# Mutations in an antibody Fv against an ELMO domain-containing protein

The target is an ELMO domain-containing protein from Mesangiospermae.

Target sequence: MFLCIITESFQRLLNKQDGHRAEWEYPFAVAGINISFMLTQMLDLKAGYPSSLSGICFLQLLEDDEMAFDNLFCVAFQMMDAQWLAKRATYMEFNDVLKSTRMELELELALEGISSVKDLPAYNLLR

Starting Fv, numbered sequentially along each chain: VH: QVQLVQSGAEVKKPGESVKVSCKASGYTSTKRPIHWVRQAPGQGLEWMGWIIPRNGKKQYNEKFKGRVTITADKSTSTAYMELSSLRSEDTAVYYCARWAVGVQYWGQGTTVTVSS VL: DIQMTQSPSSLSASVGDRVTITCKASQNIDIYLAWYQQKPGKAPKLLISSANILGSGVPSRFSGSGSGTDFTLTISSLQPEDFATYFCQQIYRLPFTFGQGTKVEIK

The two are predicted to dock like this:
Amino acid sequence: MFLCIITESFQRLLNKQDGHRAEWEYPFAVAGINISFMLTQMLDLKAGYPSSLSGICFLQLLEDDEMAFDNLFCVAFQMMDAQWLAKRATYMEFNDVLKSTRMELELELALEGISSVKDLPAYNLLR
Amino acid sequence: QVQLVQSGAEVKKPGESVKVSCKASGYTSTKRPIHWVRQAPGQGLEWMGWIIPRNGKKQYNEKFKGRVTITADKSTSTAYMELSSLRSEDTAVYYCARWAVGVQYWGQGTTVTVSS
Amino acid sequence: DIQMTQSPSSLSASVGDRVTITCKASQNIDIYLAWYQQKPGKAPKLLISSANILGSGVPSRFSGSGSGTDFTLTISSLQPEDFATYFCQQIYRLPFTFGQGTKVEIK
């Protein structure tokens, strides 16, 4: 979260609006917490190694780049924000948008040819 | 294009070991798992384990832990699966595979027959 | 381990028929299910990833649906080359387990 706040891409996210900013400030804080938790669950470190294909791919990214968690968090946040704004989502739709974000991220991690976070199609959301 | 080519058929006696090779050609990422799967005659498929060739990290199906050893030599783009203390129940076709969303590559299979 | 149970174990159908094969997981696997076709003496061939994503080069008559514990593979119009055994597989949690298979025979 802290690194995302510093990056130019995240600063644009905080300023980018198609509507009233106050209407989804609450979802921002909740989204950040839930995305961090989601990424931690994908690694499933209680078992000593991830048990899912997307978690295995995520761990391999972390081994090559200490910033992979932070960068992936930023990507996931941008994915969720884009879906939230496009749907004009309300509080009632929060869990649906988070689940959709998780599924999209997991699918991208398992694509052929992903060697770094920069290779993810959604990385282009960070510019 | 990616192609996985396995070593030839083997006939073994109970108590022996077998080592099957799987050579990858074409584009291959050493950061992604190579999986091993077996299929006994007339039976379903059974996942045995995987290895990431770049770093040697691996995991096994607990059913085979203690008898299976999966290794890789990234300089030759070859993965290996060794099964020890063979029993007649280990008679099967053994496959190596690489899995991604929407696309997978499988070796042609290696028949291992365990008989006295 | 997550048990994958397919139904039916075998079926007979005519060319042109709609064929439906089901796969049930013993616990929630979300969408992390693949479908395979296997012909005698050949390795499995990927048909569907992630419950409903058509594999590369797979004819559009194949489709998948479902999430959670209940999944379906559909062949909209059976062709002679579709005579094979079909397997589901979960890729949600290790060990990655397969269904027992469904043999499709053409009348």

All structures and binding effects are computed rather than measured, and may be mistaken.

## Heavy-chain R32P and R98K

In the starting design, the first reference, heavy-chain Arg32 rests against target Cys57 and hydrogen-bonds to the target backbone at Leu109, Leu111 and Ile114. Heavy-chain Arg98 forms a salt bridge with target Glu112. The model says that R32P with R98K weakens the interface, so the reference stays.

The variant has no reliable pose. Proline cannot donate the hydrogen bonds that arginine does, a plausible cost, but the two mutations are not tested apart.

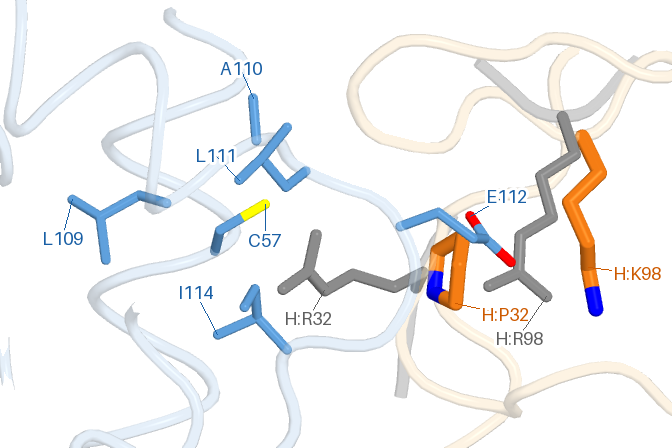
Heavy-chain R32P and R98K overlaid on the reference pose near target Cys57, Glu112 and Ile114, with old side chains gray, new ones orange and target residues blue. Each close-up shows one of several predicted models, with close polar atoms joined by dashes; the text goes by what most predictions agree on, which may be fewer bonds.

## Heavy-chain A100V and light-chain F96E

Heavy-chain Ala100 lies against target Glu112, and light-chain Phe96 grazes target Ser51. Modeling suggests that A100V with F96E greatly loosens binding, and neither is kept.

No dependable pose emerges. Crowding by the branched valine or burial of the glutamate's charge could be responsible.

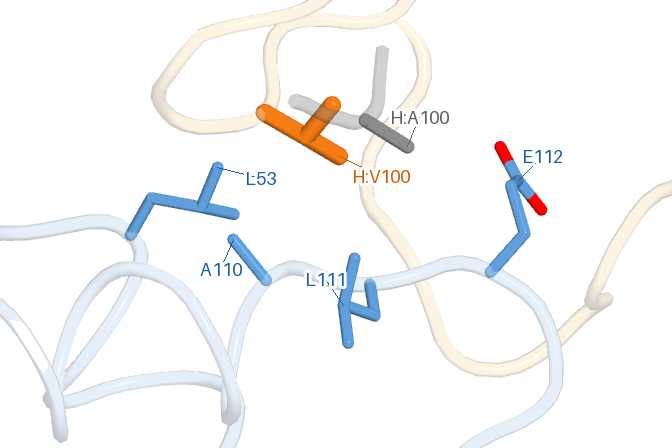
Heavy-chain A100V with target Leu53, Ala110, Leu111 and Glu112.

## Heavy-chain P33A and R54K

Heavy-chain Pro33 contacts target Ile56, while heavy-chain Arg54 pairs with target Asp64. Following P33A and R54K, the Fv is predicted to bind more tightly and becomes the reference.

The backbone of heavy-chain Ala33 hydrogen-bonds to target Gln60, and heavy-chain Lys54 keeps the salt bridge while touching target Glu63. Heavy-chain Trp50 and Ile52 gain packing against target Leu59, although heavy-chain Asn55 loses its bond to target Gln60. Replacing proline frees a backbone NH, which may contribute to the gain.

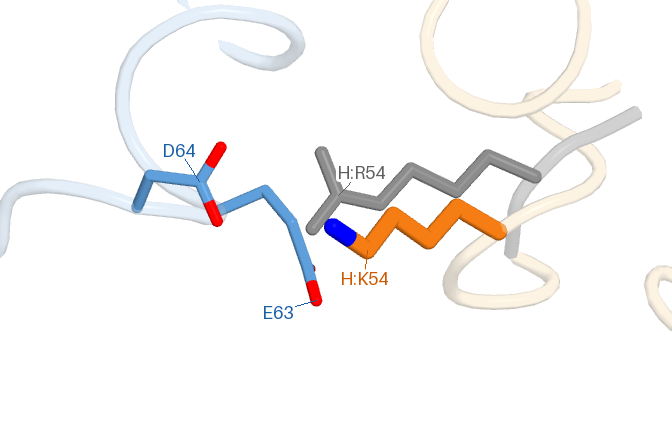
Heavy-chain R54K with target Glu63 and Asp64.

## Heavy-chain R32K and A33P, light-chain Y32F and N52S

Heavy-chain Arg32 and Ala33 hydrogen-bond to target Ile114 and Gln60, respectively. Light-chain Tyr32 bonds to target Glu106, while light-chain Asn52 has no stable contact. This variant is likely to bind far less avidly than the reference and is dropped.

Heavy-chain Lys32 bonds to the target backbone at Leu109 and Leu111, and the restored proline trades the Gln60 bond for packing against target Ile56. Light-chain Phe32 touches target Arg102 and Glu106 but lacks the bonding hydroxyl. These lost polar contacts may explain the decline.

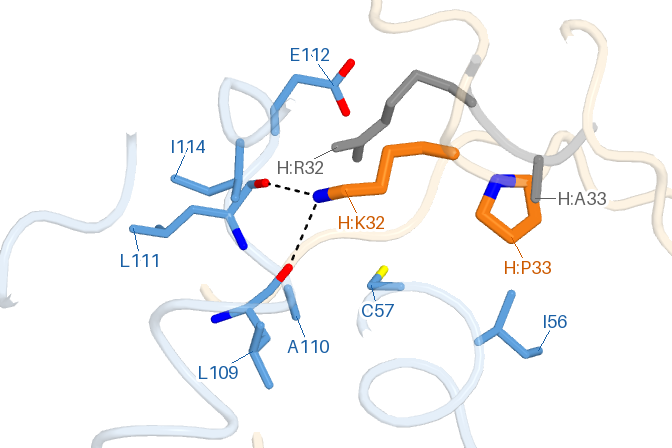
Heavy-chain R32K and A33P with target Ile56, Cys57, Leu109, Leu111 and Ile114.

## Heavy-chain K58R and W99F

Heavy-chain Lys58 only brushes target Tyr49, and heavy-chain Trp99 makes no persistent contact. According to the model, K58R with W99F strengthens the interface, and both carry forward.

Neither new side chain engages the target more than before. Elsewhere, heavy-chain Tyr105 gains contact with target Glu112 and light-chain Phe96 leaves target Ile56. The contacts do not clearly explain the improvement.

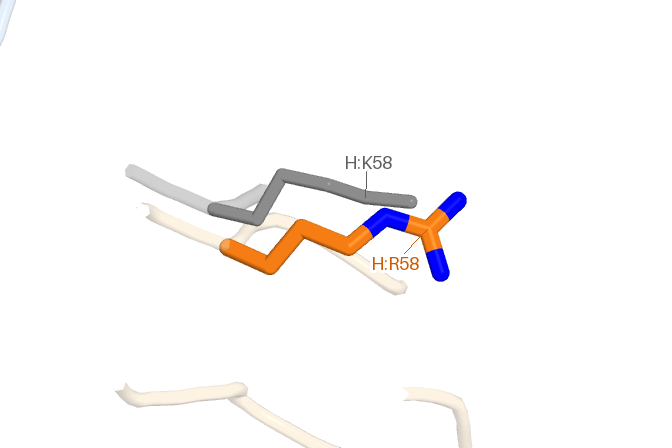
Heavy-chain K58R, with no target residue close enough to draw.

## Heavy-chain R32K and G102D

Heavy-chain Arg32 now bonds to the target backbone at Leu111 and Ile114 and pairs with target Glu112; heavy-chain Gly102 has no stable contact. The modeled complex suggests that R32K with G102D tightens binding, making this variant the reference.

Heavy-chain Lys32 bonds to the target backbone at Glu112 and Ile114. Heavy-chain Asp102 meets target Leu111 and also bonds to the Glu112 backbone, while heavy-chain Val103 gains packing against that glutamate. A donor and an acceptor together probably suit this loop's exposed carbonyl and NH groups. Since R32K also appears in a much weaker variant, its companions seem to matter.

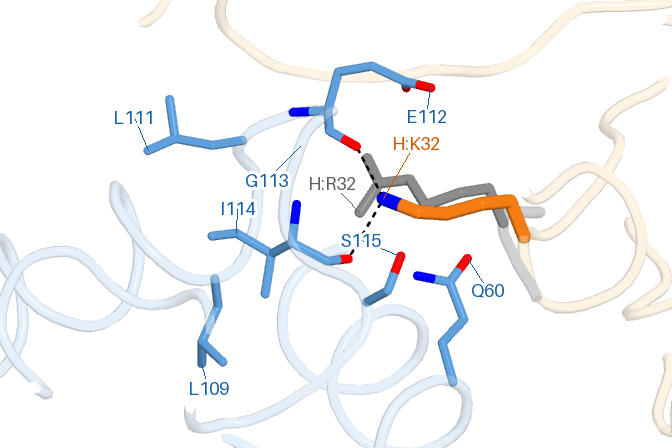
Heavy-chain R32K with target Gln60, Leu111, Glu112 and Ile114.

## Heavy-chain K57L and Q59I

Heavy-chain Lys57 leans on target Leu59. Heavy-chain Gln59 contacts target Tyr49 and Pro50, bonding to the latter's backbone. After K57L and Q59I, the Fv is expected to bind less tightly, so the reference stands.

The leucine retains target Leu59 and the isoleucine retains target Tyr49, but its site loses contact with target Pro50. Isoleucine's inability to replace the amide's hydrogen bond is one likely cost.

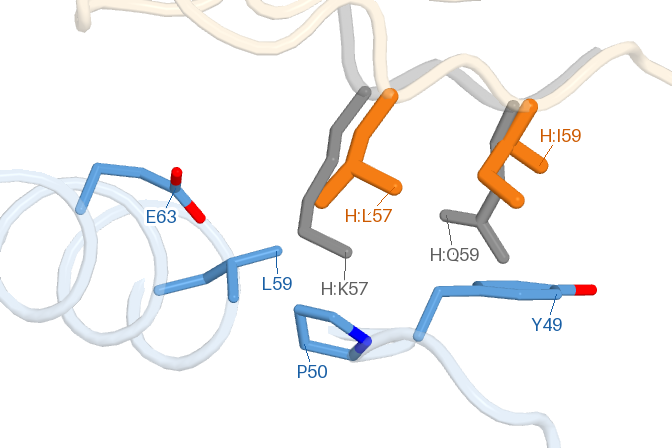
Heavy-chain K57L and Q59I with target Tyr49, Pro50, Leu59 and Glu63.

## Heavy-chain K32F and light-chain I53L

Heavy-chain Lys32 holds the target backbone at Glu112 and Ile114, and light-chain Ile53 touches target Leu107. The K32F and I53L variant is likely to bind much less avidly and is set aside.

Light-chain Leu53 preserves its contact, whereas heavy-chain Phe32 merely skims the target and heavy-chain Ala33 loses its bond to target Gln60. The phenyl ring, which has no donor for backbone carbonyls, is the likelier cause.

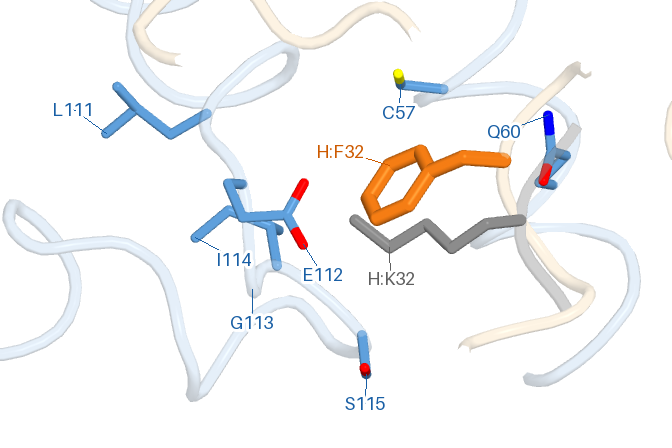
Heavy-chain K32F with target Cys57, Gln60, Glu112 and Ile114.

## Heavy-chain H35T and Q59H

Heavy-chain His35 lightly touches target Ile56, while heavy-chain Gln59 engages target Tyr49 and Pro50. The model says that H35T with Q59H severely weakens the interface, leaving the reference in place.

Neither replacement holds a steady contact. Heavy-chain Lys32 shifts its bonding to the backbone of target Leu111, and heavy-chain Ala33 releases target Gln60, suggesting a disturbance that spreads beyond the mutated sites.

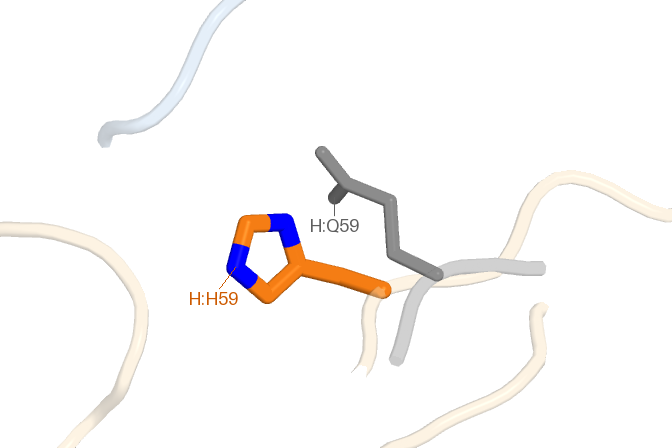
Heavy-chain Q59H, with the reference overlaid on the new pose and no target residue close enough to draw.

## Heavy-chain I52M and light-chain Y92A

Heavy-chain Ile52 sits against target Leu59 and Gln60; light-chain Tyr92 grazes target Ser51 and Ser52. The modeled complex suggests that I52M with Y92A leaves binding about the same, and the reference is retained.

Both replacements reproduce the old contacts, although heavy-chain Trp50 leaves target Leu59. Methionine apparently supplies comparable nonpolar packing, and the tyrosine ring seems to add little.

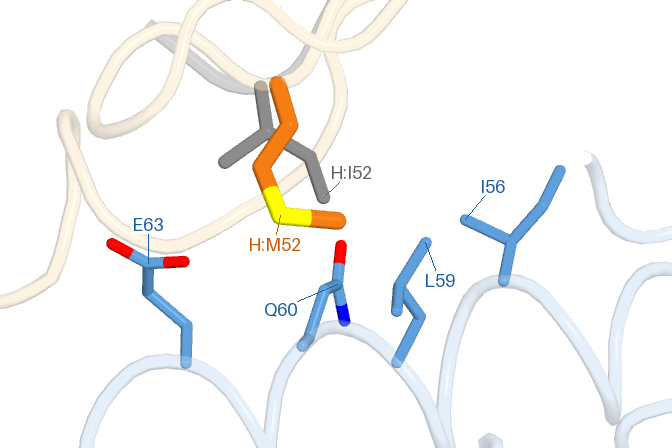
Heavy-chain I52M with target Ile56, Leu59, Gln60 and Glu63.

## Heavy-chain K32N and I52M

Heavy-chain Lys32 bonds to target Glu112 and Ile114, and heavy-chain Ile52 covers target Leu59 and Gln60. Following K32N and I52M, predicted binding is weaker, and neither is adopted.

Methionine again preserves the packing, but heavy-chain Asn32 bonds to target Gln60 instead of the loop. Its neighbors, heavy-chain Lys31 and Ala33, lose hydrogen bonds too. Because I52M appears tolerated in the preceding variant, asparagine's shorter reach and missing charge are the more probable cause.

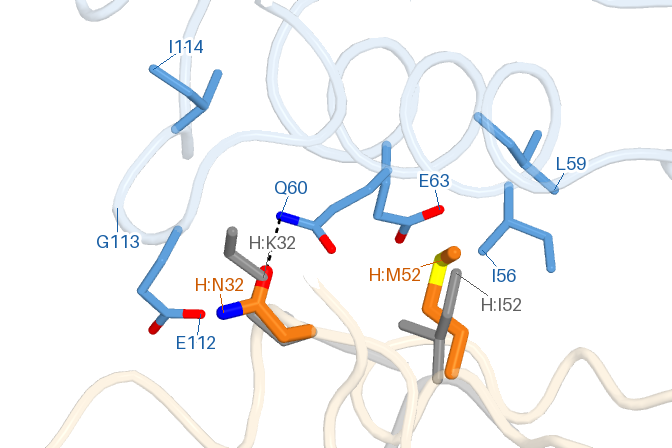
Heavy-chain K32N and I52M with target Leu59, Gln60, Glu112 and Ile114.

## Heavy-chain K32L, K54H, V101F and D102Y

Heavy-chain Lys32, Val101 and Asp102 all hydrogen-bond to the target backbone between Ala110 and Ile114, with the valine also nestled against target Leu107 and Leu111. Heavy-chain Lys54 pairs with target Asp64. This variant is likely to bind far less avidly and is discarded.

Its pose is too uncertain to assign contacts. Lost charges and crowding by the aromatic rings are both plausible explanations.

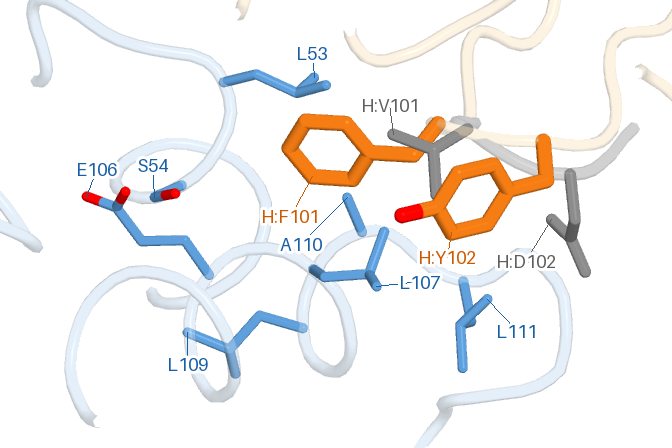
Heavy-chain V101F and D102Y overlaid on the reference pose near target Leu53, Leu107, Ala110 and Leu111.

## Heavy-chain N55S and K57N, light-chain I29V and D30E

Heavy-chain Asn55 bonds to target Glu63, and heavy-chain Lys57 touches target Leu59. Light-chain Ile29 has no stable contact, and light-chain Asp30 scarcely reaches target Lys99. The model says that these mutations together strengthen the interface, and all are kept.

Heavy-chain Ser55 and Asn57 both hydrogen-bond to target Glu63, with the Leu59 contact preserved. Light-chain Glu30 forms a salt bridge with target Arg102, probably through its longer reach, while light-chain Val29 remains unengaged. The added polar contacts may outweigh hydrogen bonds lost at target Ser51 and Ser115.

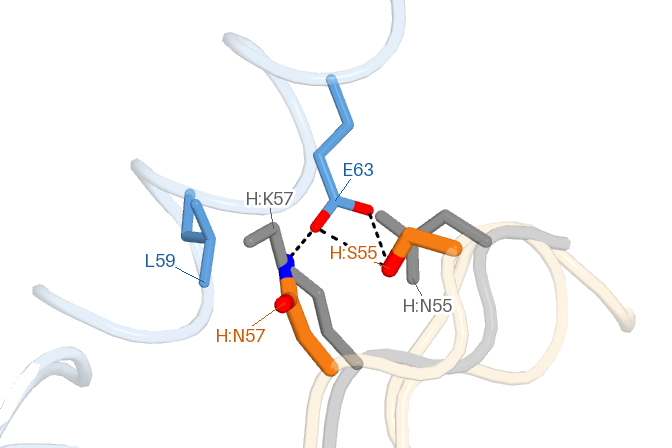
Heavy-chain N55S and K57N with target Leu59 and Glu63.

## Heavy-chain K54N and D102S, light-chain L94D and F96A

Heavy-chain Lys54 pairs with target Asp64, and heavy-chain Asp102 engages target Leu111 and Glu112. Light-chain Leu94 shares a backbone hydrogen bond with target Ser51, and light-chain Phe96 contacts target Leu53. The modeled complex suggests that these mutations sharply loosen binding, so the reference stays.

The Fv adopts a different pose in which none of the new residues makes steady contact. Removing a salt bridge and nonpolar packing together may destabilize the earlier arrangement.

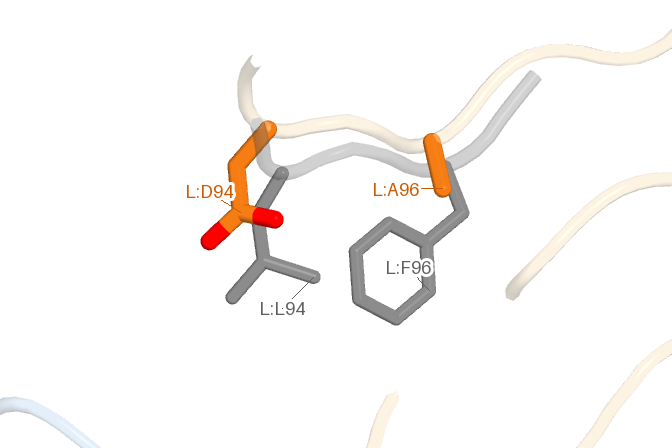
Light-chain L94D and F96A, with the reference overlaid on the new pose and no target residue close enough to draw.

## The resulting design

The best design carries heavy-chain R32K, P33A, R54K, N55S, K57N, K58R, W99F and G102D with light-chain I29V and D30E. It is predicted to bind far better than the starting Fv, through a confidently modeled interface.

Final sequence: VH: QVQLVQSGAEVKKPGESVKVSCKASGYTSTKKAIHWVRQAPGQGLEWMGWIIPKSGNRQYNEKFKGRVTITADKSTSTAYMELSSLRSEDTAVYYCARFAVDVQYWGQGTTVTVSS VL: DIQMTQSPSSLSASVGDRVTITCKASQNVEIYLAWYQQKPGKAPKLLISSANILGSGVPSRFSGSGSGTDFTLTISSLQPEDFATYFCQQIYRLPFTFGQGTKVEIK

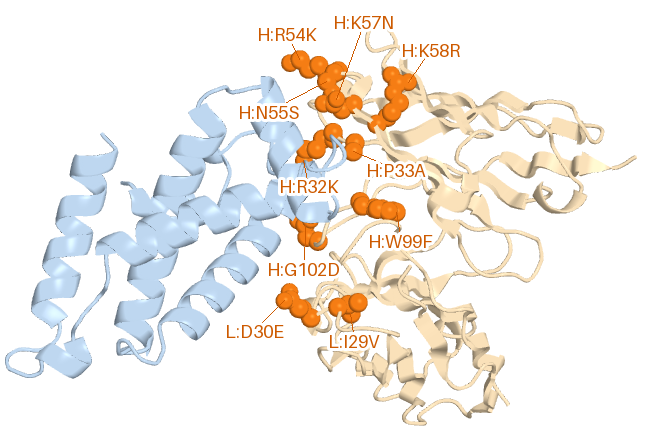
The final complex, with the target pale blue, the binder pale orange and side chains that differ from the start as orange spheres.

## What the predictions favor

At the target's Ala110 to Ile114 stretch, the predictions favor backbone recognition: a long, positive donor at heavy-chain position 32, here lysine, together with heavy-chain Asp102. Compact heavy-chain Ala100 and Val101 pack alongside, and heavy-chain Arg98 pairs with target Glu112.

Along the target helix from Ile56 to Asp64, the favored heavy chain offers a free backbone NH at position 33, nonpolar packing at 50 and 52, small polar groups at 55 and 57, and positive charges at 31 and 54. Heavy-chain Gln59 is preferred beside target Tyr49. In the light chain, Glu30 and Tyr32 complement target Arg102 and Glu106, while hydrophobic Leu94 and Phe96 meet target Ser51 and Leu53.

The predictions discourage proline, short or nonpolar side chains at heavy-chain position 32, added bulk at heavy-chain 100 and 101, an aromatic at heavy-chain 102, and acids at light-chain 94 and 96. Every variant combines mutations, so each single-position preference remains an inference.